# Interface replacements in an antibody Fv against a GFA family protein

The starting design is an antibody Fv modelled against a GFA family protein from Pseudomonadota. It sits across a patch of strands and loops, using all three VH CDRs together with CDR-L1 and CDR-L3.

Target sequence: MERTASCLCGDLRITVDGDPAQVNMCSCTECQRRSGSAFQLGTFFQESQIKAIEGESRIYTRTGGSGNAIDLHFCPTCGVSVYFRPAARPSIVGIHGGCFADPDFPAPNTAGWNKHKHDWVVIPDGTEGFDENPQ

Starting design: VH: EVQLVQSGAEVKKPGESLKISCKGSGYDFTKRYIGWVRQMPGKGLEWMGIIWPRDSYTRYSPSFQGQVTISADKSISTAYLQWSSLKASDTAMYYCARRSKDSLTNALAIWGQGTMVTVSS VL: DIQMTQSPSTLSASVGDRVTITCRASQSILSYLAWYQQRPGKAPKLLIYKASTLESGVPSRFSGSGSGTEFTLTISSLQPDDFATYYCQHGSESSYELTFGQGTKVEIK

Predicted complex (target, then binder):
Amino acid sequence: MERTASCLCGDLRITVDGDPAQVNMCSCTECQRRSGSAFQLGTFFQESQIKAIEGESRIYTRTGGSGNAIDLHFCPTCGVSVYFRPAARPSIVGIHGGCFADPDFPAPNTAGWNKHKHDWVVIPDGTEGFDENPQ
Amino acid sequence: EVQLVQSGAEVKKPGESLKISCKGSGYDFTKRYIGWVRQMPGKGLEWMGIIWPRDSYTRYSPSFQGQVTISADKSISTAYLQWSSLKASDTAMYYCARRSKDSLTNALAIWGQGTMVTVSS
Amino acid sequence: DIQMTQSPSTLSASVGDRVTITCRASQSILSYLAWYQQRPGKAPKLLIYKASTLESGVPSRFSGSGSGTEFTLTISSLQPDDFATYYCQHGSESSYELTFGQGTKVEIK
Repeated sequence: MERTASCLCGDLRITVDGDPAQVNMCSCTECQRRSGSAFQLGTFFQESQIKAIEGESRIYTRTGGSGNAIDLHFCPTCGVSVYFRPAARPSIVGIHGGCFADPDFPAPNTAGWNKHKHDWVVIPDGTEGFDENPQ
Repeated sequence: EVQLVQSGAEVKKPGESLKISCKGSGYDFTKRYIGWVRQMPGKGLEWMGIIWPRDSYTRYSPSFQGQVTISADKSISTAYLQWSSLKASDTAMYYCARRSKDSLTNALAIWGQGTMVTVSS
Repeated sequence: DIQMTQSPSTLSASVGDRVTITCRASQSILSYLAWYQQRPGKAPKLLIYKASTLESGVPSRFSGSGSGTEFTLTISSLQPDDFATYYCQHGSESSYELTFGQGTKVEIK
């Protein structure tokens, strides 16, 4: 089953085959800022699952609290961040789950950084919660 | 058909300015990076830098930062490589290039034909 | 700062020979390596991307293999048009930087 995530204007698209290895609701303050949301829905795939990347991205590289760099790929036309590549795990690609725009996309199996979660955000049943990064 | 067509060969003297061009056709010029590659006589390929033609966002290889200017005029689908004062060591073949439409890597599928620049007294 | 080193720098071969060119990266680049052919006086031509995928229109006598830090371009039976210089290339995903190997010239024996 192929799945395509897209930026707002459609210029930057990434197509993967199969299910994500992990779907995480991340409430860390960085994920809140970079998503502009109460949490980021991170979906993680193996690099080998990527079937196509169409369009060009611009890259914003940042270093997280652990010192590990993350390359955030965003559309140079509309500014939407679509996917990211953690330097510490080069075989993994992260895709922002909202960019699939698919209400049937798999639900989160983990919820990380709950110590920064907004009180009104409810962790779904069946989702394992963590005070910091999921284990 | 996607094409990159470069301006013709140039013979110049040291100290002169030069602007060479790369015109793209067969695609939306504003939605793809254009890169430049230098090849000195008898030598290998050297990446010089890129431009995003829509807003002129430009990145240079460290070796070329401050040595050349990369620019674009999106209204005529043309990228440029420019020197304010040529040196004999600028004698080289210059290529523009871009990636294929569906690329999983930074491989350069589309190349211009090259512009030979000769700088001699 | 990834360095790409090709070997050999020059090789002499005859039509029909099996030719092997090696490219080594200073650190792992997974499978993100491309191979180019450049005939004298011509622009480089993409042969192989993602280490082993043939670009459209490239003859099947060309093949690529490898991952991580060591990669190989093979020409199974050298043809007259294959006397050229070959380059490997990696593109950084974080800096827009492309790095080429120094090239391998394949000459007639």

Numbering is sequential along each chain, with no antibody scheme applied. Every structure and binding outcome here comes from computation, and none from experiment.

Target E56 forms salt bridges with VH R32 and R99, while VH Y33 and W52 lie against it. VH D55 pairs with target R58, VH K31 pairs with target D11, and VH L104 rests along the target strand from K51 to I53. VL Y32, E93 and Y96 meet target E47, R85 and I59, respectively.

Each mutant is made from and compared with the reference, meaning the best design so far.

## VH W52Q and VH S103N

With VH W52Q in CDR-H2 and VH S103N in CDR-H3, the modelled interface deteriorates sharply. The tryptophan lies against target E56 and P76, whereas glutamine hydrogen-bonds to target R58. The asparagine residue bonds to the backbone of target I53 and G55, and VL E93 gains contacts with target I53 and Y83. Lost aromatic packing may outweigh these gains, although neither replacement is tested alone. Both are dropped.

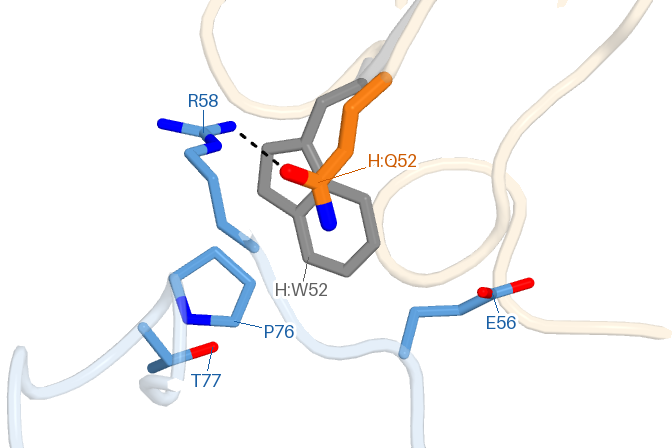
VH W52Q, with the old side chain in gray, the new one in orange and target E56, R58, P76 and T77 in blue. Dashes in these pictures mark polar contacts in a single prediction; some don't hold up in repeat predictions, and the text doesn't count them.

## VH D102S and VL L30F

Predicted affinity is about the same after VH D102S and VL L30F. In CDR-H3, both aspartate and serine only graze the target around I53. In CDR-L1, phenylalanine settles against target P90 and S91, where leucine just brushes P90, but VH R54 loses its packing against target T77. The exchange brings no net benefit, so the reference stands.

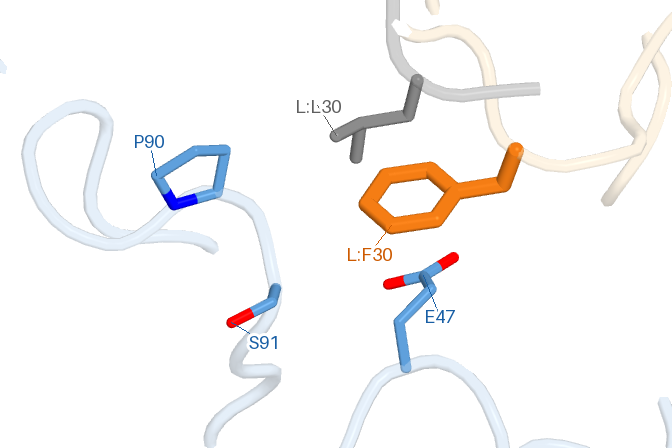
VL L30F beside target E47, P90 and S91.

## VL Y96R

The modelled interaction gets weaker with VL Y96R in CDR-L3. Tyrosine both covers target I59 and hydrogen-bonds to its backbone, while arginine hardly reaches it. A flexible, charged side chain appears to be a poor substitute for a ring that holds a hydroxyl in position. The tyrosine stays.

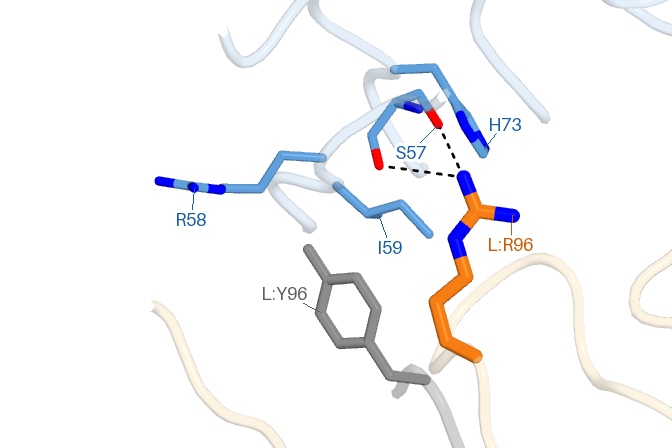
VL Y96R with target S57, R58, I59 and H73.

## VH Y57W

VH Y57W in CDR-H2 leaves the modelled interface essentially as good as before. Either ring lies against target R58, which suggests that tyrosine already offers this arginine enough aromatic surface. The replacement is not kept.

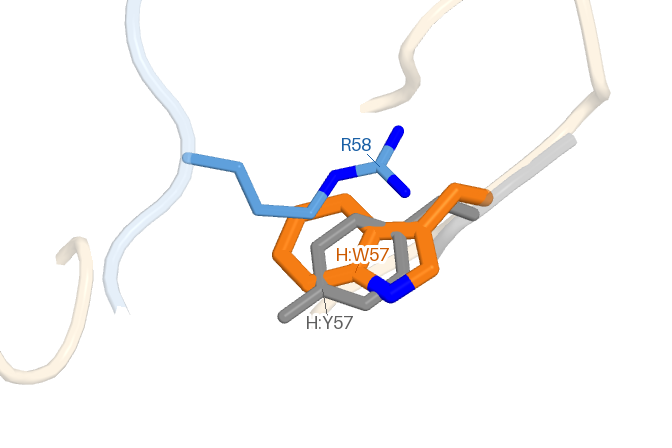
VH Y57W next to target R58.

## VH D102L and VH S103V

Combining VH D102L and VH S103V makes little difference to predicted affinity. The original CDR-H3 residues only skim the target. Leucine now leans on target E54, and valine makes a main-chain hydrogen bond with target I53. The contacts do not explain why this closer fit brings no gain, and the reference is unchanged.

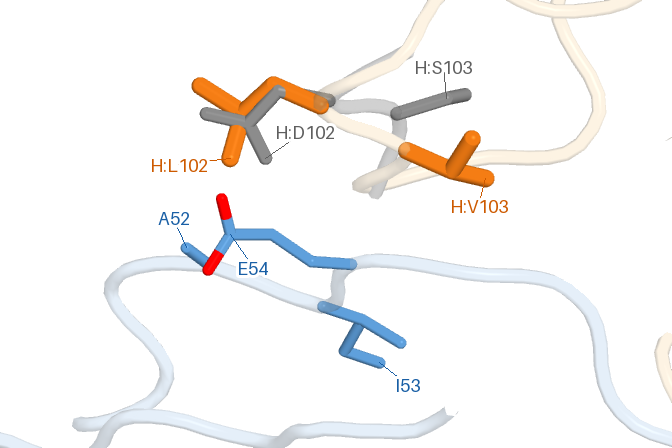
VH D102L and VH S103V along target A52, I53 and E54.

## VL Y32P and VL S94M

Predicted affinity decreases with VL Y32P in CDR-L1 and VL S94M in CDR-L3. Tyrosine packs against target E47 and hydrogen-bonds to it, but proline makes no lasting contact. Methionine reaches target R85, replacing a serine that lightly touches target I59, T61 and D71. Losing the hold on target E47 is a plausible cause, though the two effects cannot be separated. Neither replacement is retained.

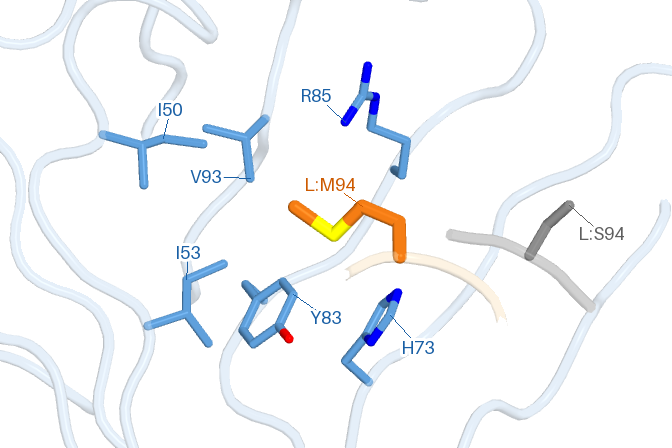
VL S94M, with the old binder laid onto the new pose, near target I50, I53, H73, Y83, R85 and V93.

## VH Y33F and VL Y96L

When VH Y33F in CDR-H1 accompanies VL Y96L, the modelled interaction gets much weaker. Phenylalanine stays against target E56 and bonds to it through its own backbone, but lacks the hydroxyl that reaches the backbone of target S57. Leucine gives up the hydrogen bond and most of the contact with target I59, and VH R54 no longer rests on target T77. Removing both tyrosine links to the target backbone probably contributes, and the mutant is discarded.

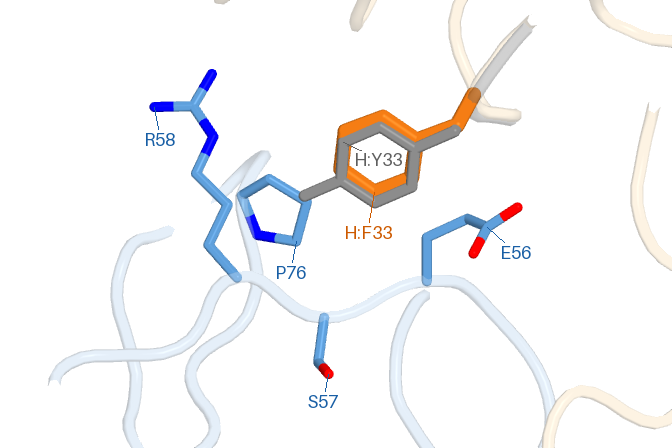
VH Y33F among target E56, S57, R58 and P76.

## VH Y33F

On its own, VH Y33F makes the modelled interface deteriorate. The ring still meets target E56, so the missing hydrogen bond to target S57 is the likely cost. The decline is smaller than in the preceding mutant, implying that VL Y96L adds its own penalty there. The starting design remains the reference.

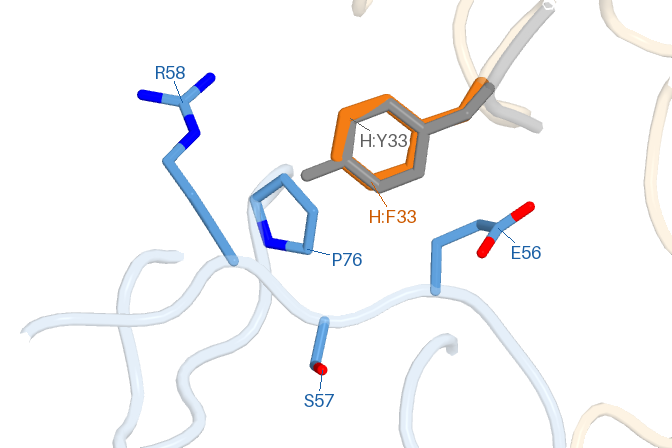
VH Y33F with target E56, S57, R58 and P76.

## VH W52F and VH D102N

Predicted affinity increases with VH W52F and VH D102N. Phenylalanine preserves the tryptophan's packing against target E56 and P76, which glutamine does not. Asparagine turns the aspartate's glancing contact into packing against target A52 and a hydrogen bond to the backbone of target I53. An amide can donate a hydrogen bond where a carboxylate cannot, which may suit this strand, but either replacement could supply the gain. Both enter the new reference.

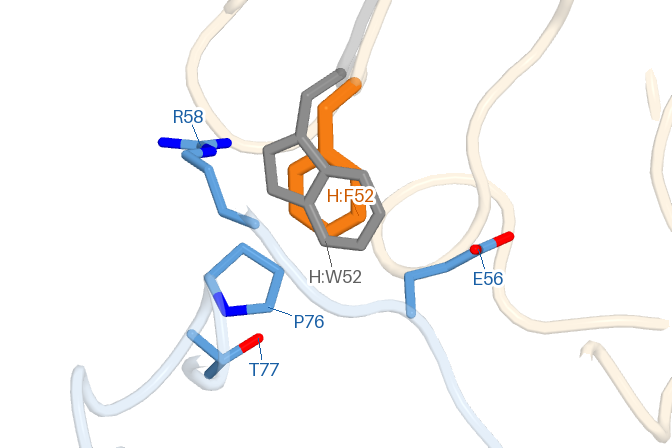
VH W52F near target E56, R58, P76 and T77.

## VL E93Q

The modelled interaction gets stronger with VL E93Q in CDR-L3. In the current reference, glutamate lies against target R85 without the salt bridge seen in the starting design. Glutamine keeps that packing and adds a hydrogen bond to the arginine. A well-placed neutral amide seems to be worth more here than an opposite charge that fails to pair. This mutant becomes the reference.

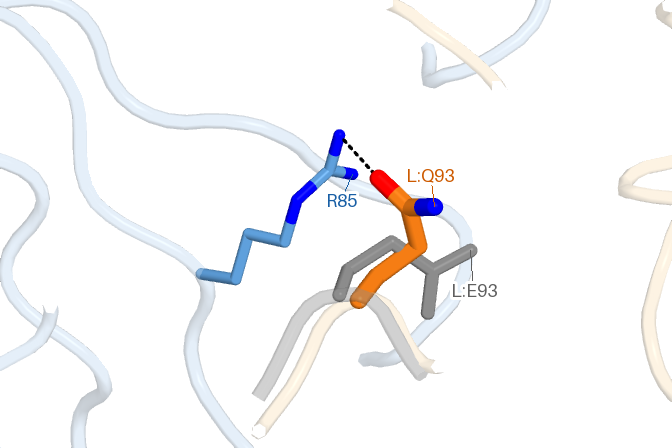
VL E93Q beside target R85.

## VH Y33G

VH Y33G brings a large decrease in predicted affinity. Glycine scarcely contacts target E56, and the tyrosine's packing and hydrogen bonds disappear. VH F52 also loses target P76, and VH S103 loses a bond to the backbone of target I53, although VL Y96 gains one to the backbone of target S57. The ring may therefore support its neighbours as well as making its own contacts. The reference stands.

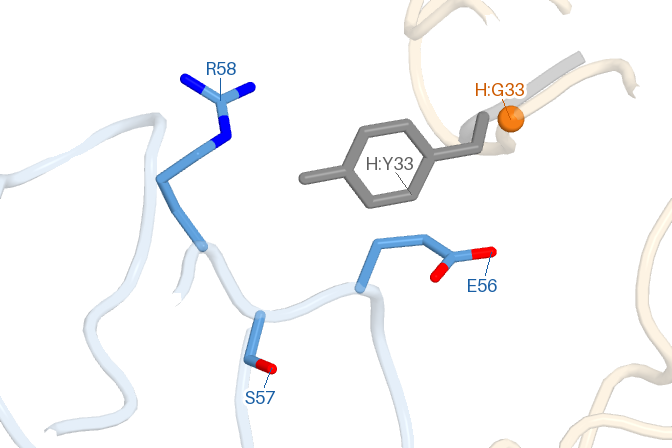
VH Y33G facing target E56, S57 and R58.

## VH R99K and VH S103I

With VH R99K and VH S103I in CDR-H3, the modelled interface improves. Lysine maintains the salt bridge to target E56. Isoleucine keeps the main-chain bond with target I53 and trades serine's other hydrogen bonds for packing against target I53, G55 and E56. This added coverage, absent from the earlier valine mutant, may explain the gain, though the lysine could also contribute. Both are carried forward.

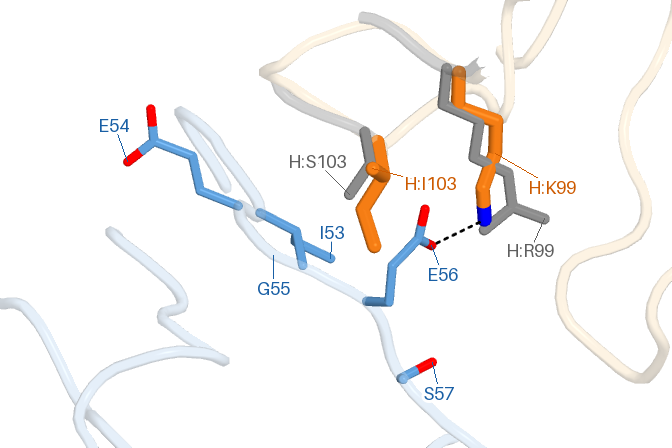
VH S103I and VH R99K along target I53, E54, G55, E56 and S57.

## VH Y33R and VH L104Q

The modelled interaction is far weaker after VH Y33R and VH L104Q. In the reference, the tyrosine engages target E56 and S57, and the CDR-H3 leucine sits against target I50 and I53. The mutant cannot be placed reliably, so its contacts are unknown. Losing both aromatic and hydrophobic packing is a reasonable explanation, and neither replacement is kept.

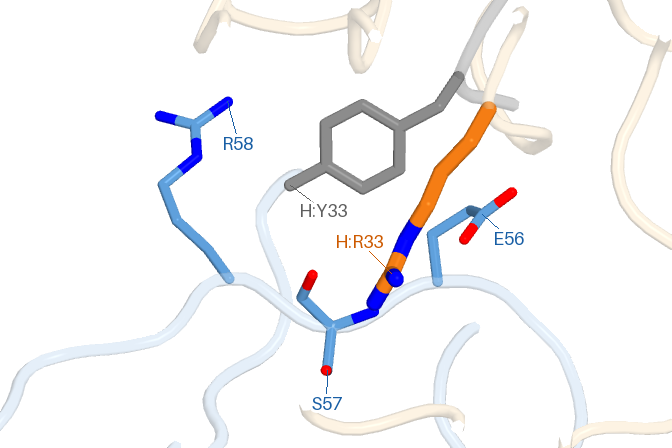
VH Y33R, with the mutant laid onto the earlier design's pose, near target E56, S57 and R58.

## VH Y33D

Predicted affinity decreases steeply with VH Y33D, and again no trustworthy pose emerges. Aspartate removes the ring and hydroxyl that engage target E56 and S57, and would put a negative charge near that glutamate. Since glycine and the arginine-containing mutant also fare badly, repulsion is probably only part of the cause. The reference is retained.

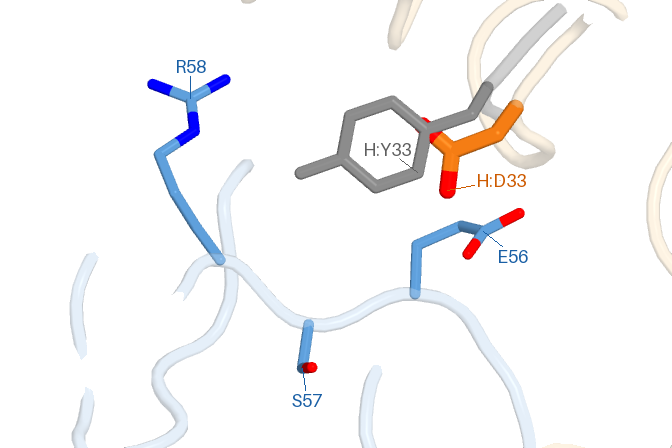
VH Y33D, with the mutant laid onto the earlier design's pose, beside target E56, S57 and R58.

## The final design

The best design carries VH W52F, R99K, D102N and S103I, together with VL E93Q. Its modelled interaction is much stronger than that of the starting design, and its interface is predicted with confidence.

Final design: VH: EVQLVQSGAEVKKPGESLKISCKGSGYDFTKRYIGWVRQMPGKGLEWMGIIFPRDSYTRYSPSFQGQVTISADKSISTAYLQWSSLKASDTAMYYCARKSKNILTNALAIWGQGTMVTVSS VL: DIQMTQSPSTLSASVGDRVTITCRASQSILSYLAWYQQRPGKAPKLLIYKASTLESGVPSRFSGSGSGTEFTLTISSLQPDDFATYYCQHGSQSSYELTFGQGTKVEIK

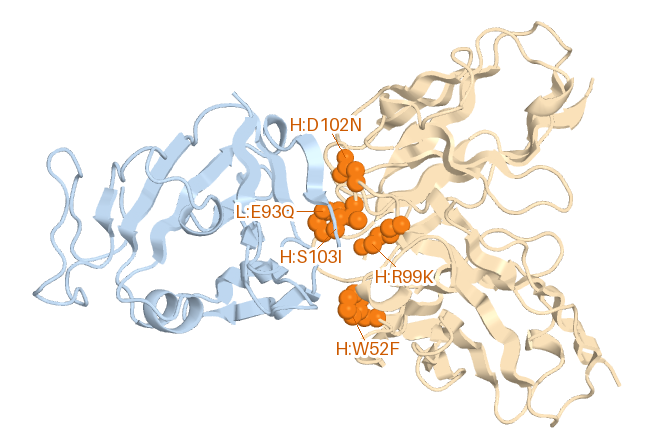
The whole final complex, with the target in pale blue, the binder in pale orange and side chains that differ from the start as orange spheres.

## What this target wants from a binder

The predictions favor surrounding target E56 with positive charges at VH 32 and 99 and aromatic rings at VH 33 and 52. The clearest preferences are for tyrosine at VH 33 and VL 96, where it combines packing with a hydrogen bond to the backbone of target S57 and I59, respectively.

Along the target strand around I53, the favored CDR-H3 has an amide at VH 102, followed by hydrophobic isoleucine and leucine at VH 103 and 104, although this evidence comes from paired replacements. Near target R85 and E47, the models favor glutamine at VL 93 and retaining tyrosine at VL 32.

The main thing to avoid is replacing VH Y33 or VL Y96. Paired mutants also argue against removing the ring at VH 52 or VL 32. Larger rings at VH 57 or VL 30 show no predicted benefit in the mutants tried, so added bulk or contact alone is not enough.